The binder covers a patch of the transcriptional regulatory protein SpaR made of one helix face, nearby loops and the start of another helix. Hydrophobic side chains lie there among polar and charged ones.

The target sequence: MAKILAVDDEKDILVLIQNILRRDQHQVDILDHVHGQPPDVFQGYDLILLDVMMPDIDGFELCKQIRPLVDCPILFLTAKTEEEAIVKGLITGGDDYITKPFGVRELSARVNAHLRRERRDKHQSKRVISGFLFHFDSKEVFINNNKLNLTKNEYKICEFLAQHKGRTFSREQIYEEIYGLEGNALYSTITEFIRTIRKKCKEHNADPIKTVWGVGYKWE

The starting design, an 87-residue minibinder: MPPEDREELEEIRRGFIELADAIPNPKSSNSARQYTELLVSDLLGGEVDPAVFRQAIADFRKHMMRQLNPSQQRRAERLFRRMEALV

Predicted complex (target, then binder):
């Protein structure tokens, strides 16, 4: 069901974790040392269980090193003492900790709760961005419960800019997103699409697309 | 599970907990306790894949044999055989 990595210098703990989480039909890979491992060994997992105190590397330092490479939750395995206080000061929004010694039900419940949260976030078919409700499956946009009458290309531009809210894109970058590198339309077509999108949004008292003069366009 | 099998399982559980408590290393003792509870829960619930159950038995056996003296190992092996007979 989910792919999990467990990192701890004590192999017996790792094997116990495998046995516990196999009941939930998870695939659990184990790693009993970190030094000398290529960074990509940490990629491709839905969740990482990470021991705080390992002889070859501090688990907090490992987390800092791998965080840019992974976007899954990290659950720290910590002793109840000073490690717990340090973990609480360092964990971020999607992270958590489990104190050792842990019980079967505690480990299983905590892991599955984080996996359920991650699945909801990744599989949204709808999203509100700047007051606009995007239906990604149907390619529709709504504001104040009213559907915007966008053409296919107008929708694509809105979706692209809104998903990168705050980032400025040149006309040429927007063109490449819509038509690819081998499109036959003129770049001025993007300018016309933007004008039309703005007109349709203004009918609903909205102005989500800003011109950054000399640079391009961004979603508010 | 029949009442006589439940009584047998409780005796097996108690035996494993006594052996786990005899393990000097606190982490290894706790792991043995958790394996015991996992396997007892599997047998009471009746819903575990037999291959998954057998793998857990094998891993627990390896864990215990590394921790126990020869007399304790013989007791543990008798408990494993009794547990496997309940399957």
């Amino acid at each position: 069901m989910a792919k999990i990595l467990a990192v701890d210098d004590e192999k017996d703990i790792l094997v116990l974790i495998q046995n516990i989480l196999r009941r939930d039909q998870h695939q659990v890979d184990i790693l009993d040392h970190v030094h000398g491992q290529p960074p990509d060994v940490f990629q491709g997992y839905d969740l990482i269980l990470l021991d705080v105190m390992m002889p070859d590397i501090d688990g907090f330092e490992l987390c800092k090193q791998i965080r840019p490479l992974v976007d899954c939750p990290i659950l720290f395995l910590t002793a109840k003492t000073e490690e717990e206080a340090i973990v609480k000061g360092l964990i971020t929004g999607g992270d958590d900790y489990i104190t050792k010694p842990f019980g079967v039900r505690e480990l299983s419940a905590r892991v599955n709760a984080h996996l359920r949260r991650e699945r909801r976030d990744k599989h949204q078919s709808k999203r509100v961005i700047s007051g606009f409700l995007f239906h990604f499956d149907s390619k529709e946009v709504f504001i104040n419960n009213n559907k915007l009458n966008l053409t296919k290309n107008e929708y694509k531009i809105c979706e692209f800019l809104a998903q990168h809210k705050g980032r400025t894109f040149s006309r040429e970058q927007i063109y490449e997103e819509i038509y690819g590198l081998e499109g036959n339309a003129l770049y001025s077509t993007i300018t016309e699409f933007i004008r039309t999108i703005r007109k349709k949004c203004k009918e609903h008292n909205a102005d989500p697309i800003k011109t950054v003069w000399g640079v391009g366009y961004k979603w508010e | 599970m029949p009442p006589e099998d439940r009584e047998e399982l409780e005796e097996i559980r108690r035996g494993f907990i006594e052996l786990a408590d005899a393990i000097p290393n606190p982490k290894s003792s706790n792991s043995a306790r958790q394996y015991t509870e996992l396997l007892v829960s599997d047998l009471l619930g009746g819903e575990v894949d037999p291959a998954v159950f057998r793998q857990a038995i094998a891993d627990f056996r390896k864990h215990m044999m590394r921790q126990l003296n020869p007399s304790q190992q013989r007791r543990a092996e008798r408990l494993f055989r009794r547990m496997e007979a309940l399957v």

All structures and binding effects here are computed, not measured. Each variant is compared with the template, the best design up to that point.

## Position 34

Briefly: what does Q34->D do to binding?

Prediction: It impairs it greatly. On binder helix 2, Q34 rests against target L16, G103 and V104 and hydrogen-bonds to the V104 backbone. The variant cannot be placed reliably on the target. Aspartate may be too short for that bond, and its charge probably suits the nonpolar surroundings poorly.

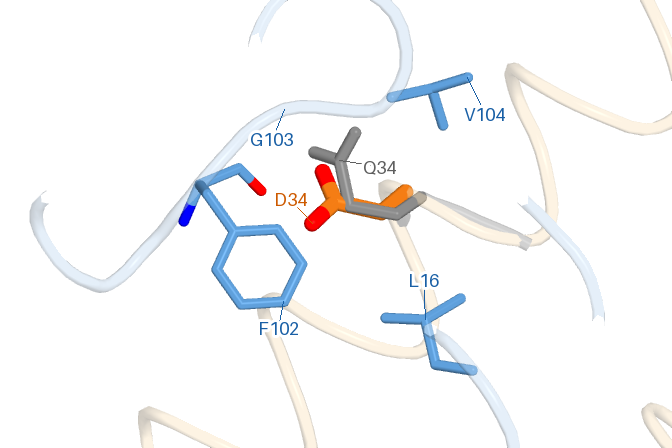
Q34->D laid onto the template's pose, with the old side chain gray, the new one orange, and target L16, F102, G103 and V104 blue. Throughout, dashed lines are the polar contacts of just the one model drawn; the discussion ignores those that don't recur across predictions.

## Position 35

Say we engineer Y35->T into the binder. Gain, loss, or no real change in binding?

Prediction: A large loss. Y35, on helix 2, lies against target L16 and N19 and hydrogen-bonds to the latter. No dependable complex emerges with threonine, which is probably too small to cover that surface.

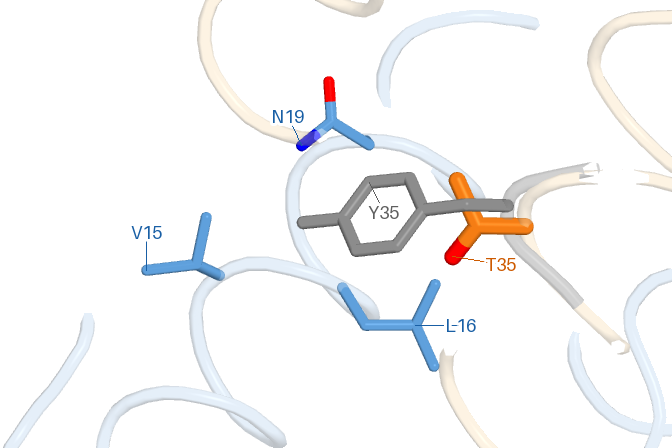
Y35->T laid onto the template's pose, beside target V15, L16 and N19.

## Position 63

Does H63->M undermine what the template already does well?

Prediction: No, it builds on it. On helix 3, H63 only grazes target D12, whereas methionine settles against it, perhaps helped by its flexibility. Binder L38 also gains contact with target I20, and binder V52 shifts from target R23 to R22. This variant becomes the template.

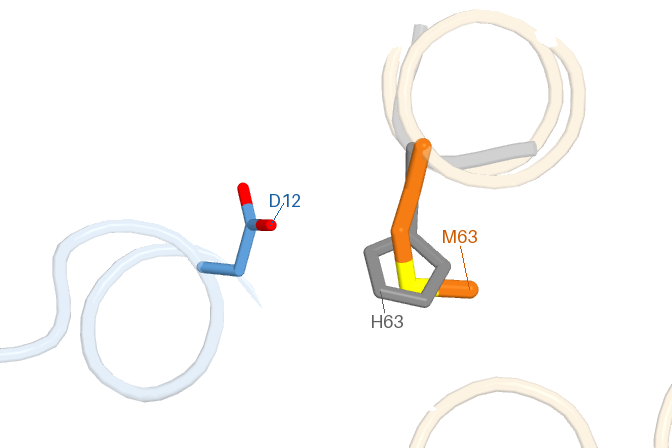
H63->M beside target D12.

## Positions 52 and 59

With V52->W and D59->R, does the binder still hold onto the target as well as before?

Prediction: No, it holds on far less well. In the template, V52 touches target R22, while D59 meets target V15 and hydrogen-bonds to target N19. The variant's placement is uncertain. Tryptophan's bulk or the charge reversal could be responsible, but their effects cannot be separated.

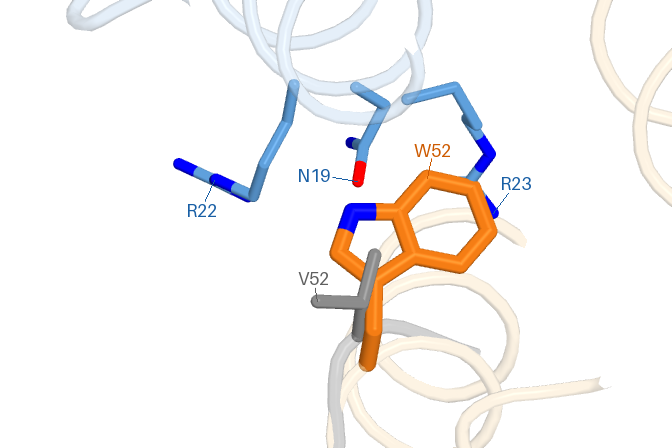
V52->W laid onto the template's pose, near target N19, R22 and R23.

## Position 56

In short, how does A56->N affect binding?

Prediction: It impairs it severely. A56, on helix 3, just brushes target N19 and R23. The variant yields no trustworthy bound structure, possibly because this gap has little room for more than a methyl group.

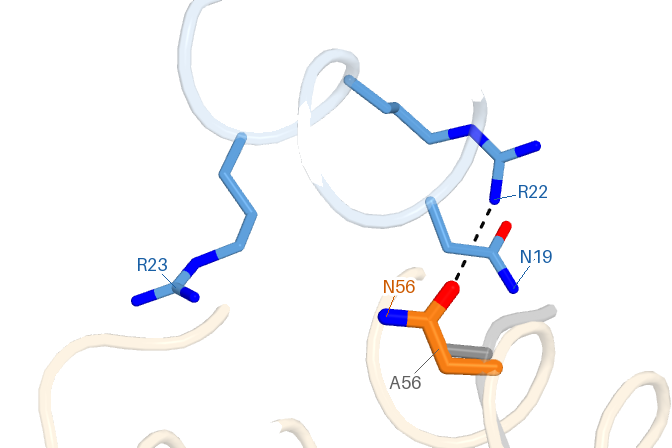
A56->N with target N19, R22 and R23.

## Positions 34 and 53

Suppose we introduce Q34->I and F53->I together. Gain, loss, or no real change?

Prediction: A gain. I34 gives up glutamine's backbone hydrogen bond but nestles against target L16 and F102, and binder E37 now reaches target V104. Position 53 only skims target R23 before and after. Hydrophobic packing at 34 is a plausible cause, though neither mutation is tested alone. Both join the template.

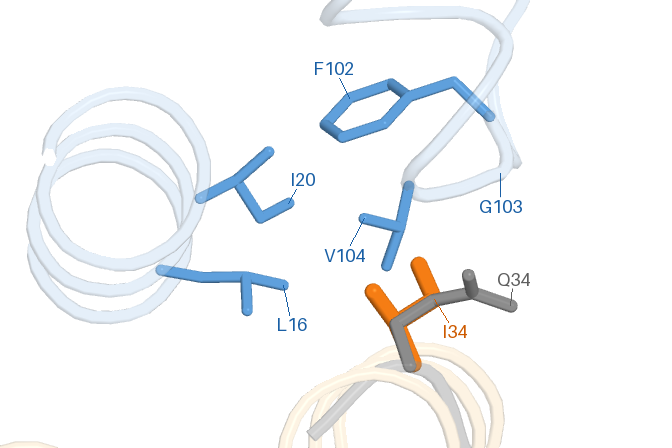
Q34->I among target L16, I20, F102, G103 and V104.

## Positions 38 and 56

Do L38->T and A56->Q undermine the template's strengths?

Prediction: Yes, badly. Binder L38 sits among target N19, I20, R23 and V104, and A56 lightly touches N19 and R23. The variant has no reliable docked arrangement. Threonine may underfill leucine's space, glutamine may crowd alanine's, or both.

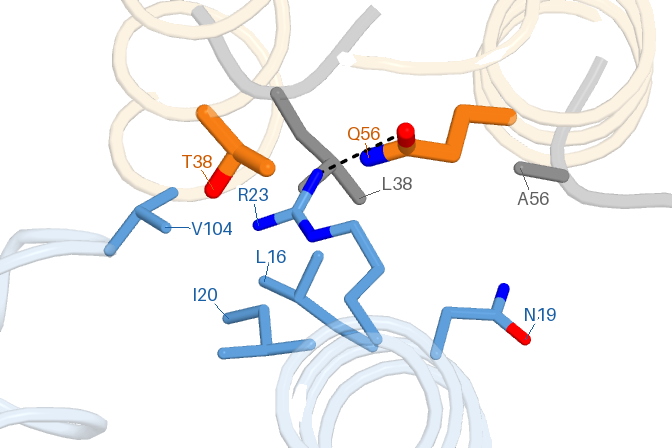
L38->T and A56->Q with target L16, N19, I20, R23 and V104.

## Positions 52 and 66

Does a variant carrying V52->G and R66->P grip the target as well as before?

Prediction: No, far less well. The salt bridge from R66 to target D12 disappears, and proline makes no lasting contact. Position 52 stays marginal against target R23. Binder K27 gains a salt bridge to target E10 and binder V48 meets R23, without making up the difference. Both mutations may also destabilize helix 3.

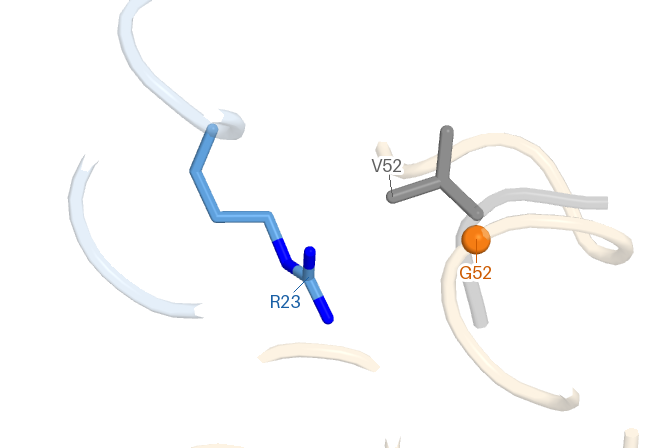
V52->G near target R23.

## Position 35, leucine

Briefly: Y35->L and binding?

Prediction: It impairs it. Like tyrosine, leucine touches target L16 and N19, but the surrounding contacts shift. Binder S28 and S31 pick up target D12, while binder E37 and L38 lose target V104 and binder D59 loses target V15. Tyrosine's larger ring may help seat the whole binder.

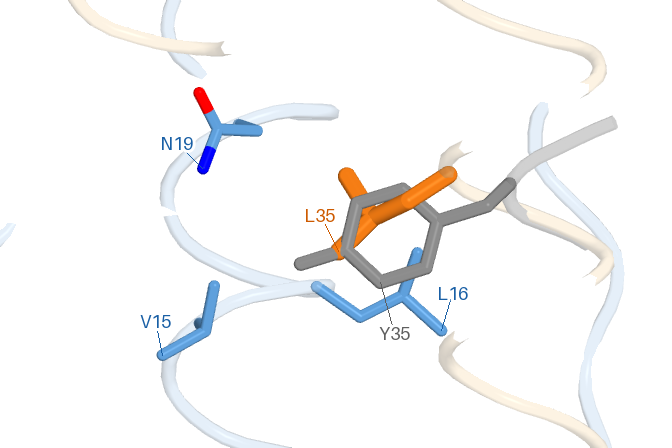
Y35->L beside target V15, L16 and N19.

## Position 66

Say we put R66->K into the binder. Gain, loss, or no real change?

Prediction: No real change. Lysine keeps the salt bridge to target D12, suggesting that either positive side chain serves. The template retains arginine.

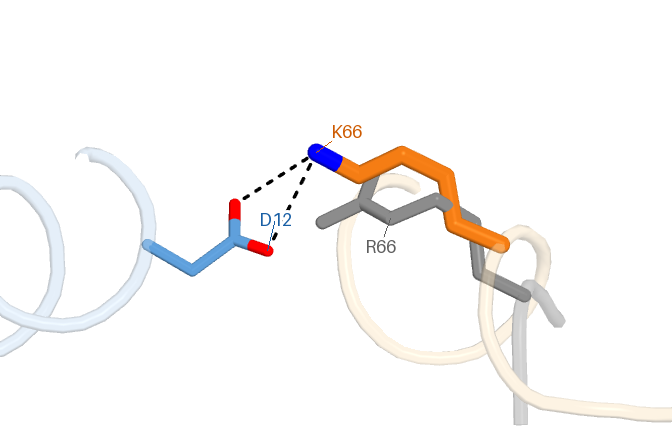
R66->K beside target D12.

## Positions 42 and 52

Do D42->F and V52->L undercut what the template does well?

Prediction: Yes, by a wide margin. Phenylalanine lies against target R23 but cannot replace the salt bridge that D42 makes with it. Position 52 loses its faint contact with R23, and binder L38 also parts from that arginine. The lost charge pair is a likely contributor, though it is not isolated here.

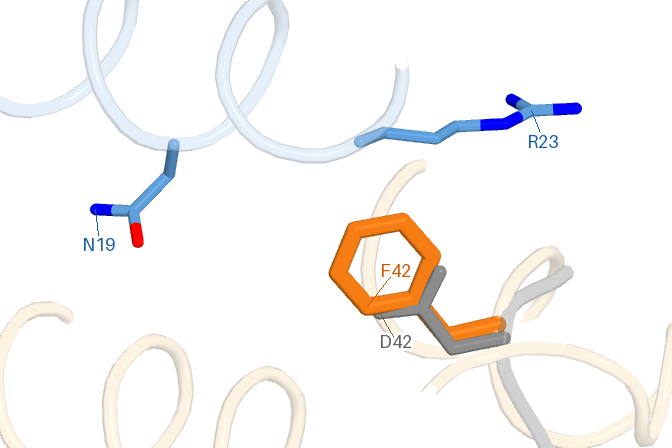
D42->F with target N19 and R23.

## Position 35, histidine

Does the Y35->H variant still hold onto the target as well as the template?

Prediction: No, it holds on much less well. Tyrosine leans on target L16 and N19, while histidine touches target V15 and L16 and hydrogen-bonds to N19. Binder A56 gains contact with N19, and binder E37 loses target V104. These contacts hardly explain so large a drop, though histidine may be too small and polar.

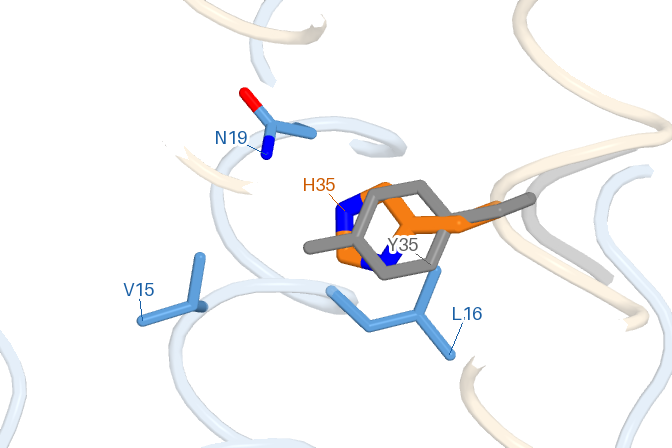
Y35->H beside target V15, L16 and N19.

## Position 31

In brief, what does S31->V do to binding?

Prediction: It improves it. On helix 2, serine scarcely reaches target I13 and L16. Valine sits against L16, probably covering more of that hydrophobic side chain, and binder A56 closes in on target N19. The mutation is carried into the template.

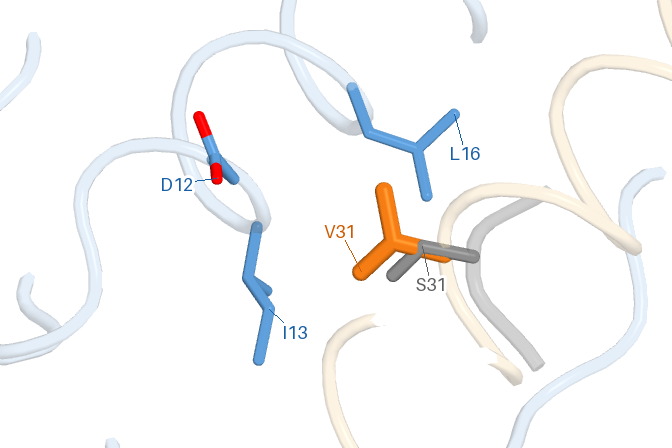
S31->V with target D12, I13 and L16.

## Position 31, glutamate

Suppose we now make V31->E. Gain, loss, or no real change?

Prediction: A loss. Where valine contacts target L16, glutamate also reaches target D12 and I13. However, it brings a negative charge close to target E10 and D12, and repulsion probably outweighs the added contact. Valine stays.

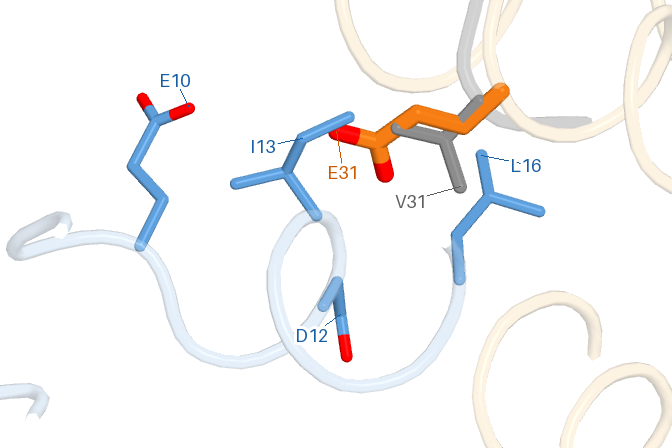
V31->E with target E10, D12, I13 and L16.

## Position 56, leucine

Does A56->L undermine the template's hold?

Prediction: Yes, greatly. Leucine touches target N19 as alanine does, but binder Y35 and L38 no longer rest on N19, and binder E37 loses target V104. Binder V31 gains contact with target D12. The larger side chain seems to push its neighbors out of place.

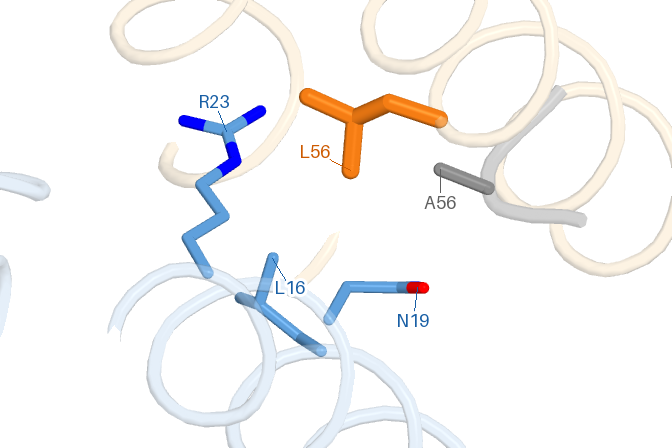
A56->L with target L16, N19 and R23.

## Which design ranks highest?

The best variant carries S31->V, Q34->I, F53->I and H63->M. It is predicted to bind far better than the starting design, with a confidently modeled interface.

Its sequence: MPPEDREELEEIRRGFIELADAIPNPKSSNVARIYTELLVSDLLGGEVDPAVIRQAIADFRKMMMRQLNPSQQRRAERLFRRMEALV

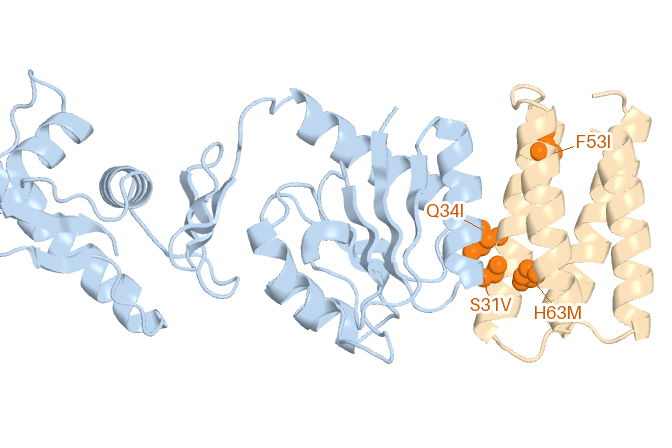
The final complex, with the target pale blue, the binder pale orange, and side chains that differ from the start as orange spheres.

## What does this target want from a binder?

The predictions favor a hydrophobic face on binder helix 2. V31, I34 and Y35 gather around target L16, while L38 spans target N19, I20, R23 and V104. Position 35 prefers tyrosine to every smaller replacement tried. On helix 3, they favor a small alanine at 56 and methionine over histidine at 63.

Around this core, the favored design pairs opposite charges: binder D42 with target R23, and arginine or lysine at binder position 66 with target D12. Binder D59 hydrogen-bonds to target N19. Binder positions 38, 42, 52, 53 and 59 change only in double mutations, and I34 also arrives in one, so their individual importance is less certain.

The predictions argue against negative charge at binder positions 31 and 34, shrinking 35 and enlarging 56. More tentatively, they argue against removing the salt bridges at 42 and 66 or putting helix breakers into helix 3.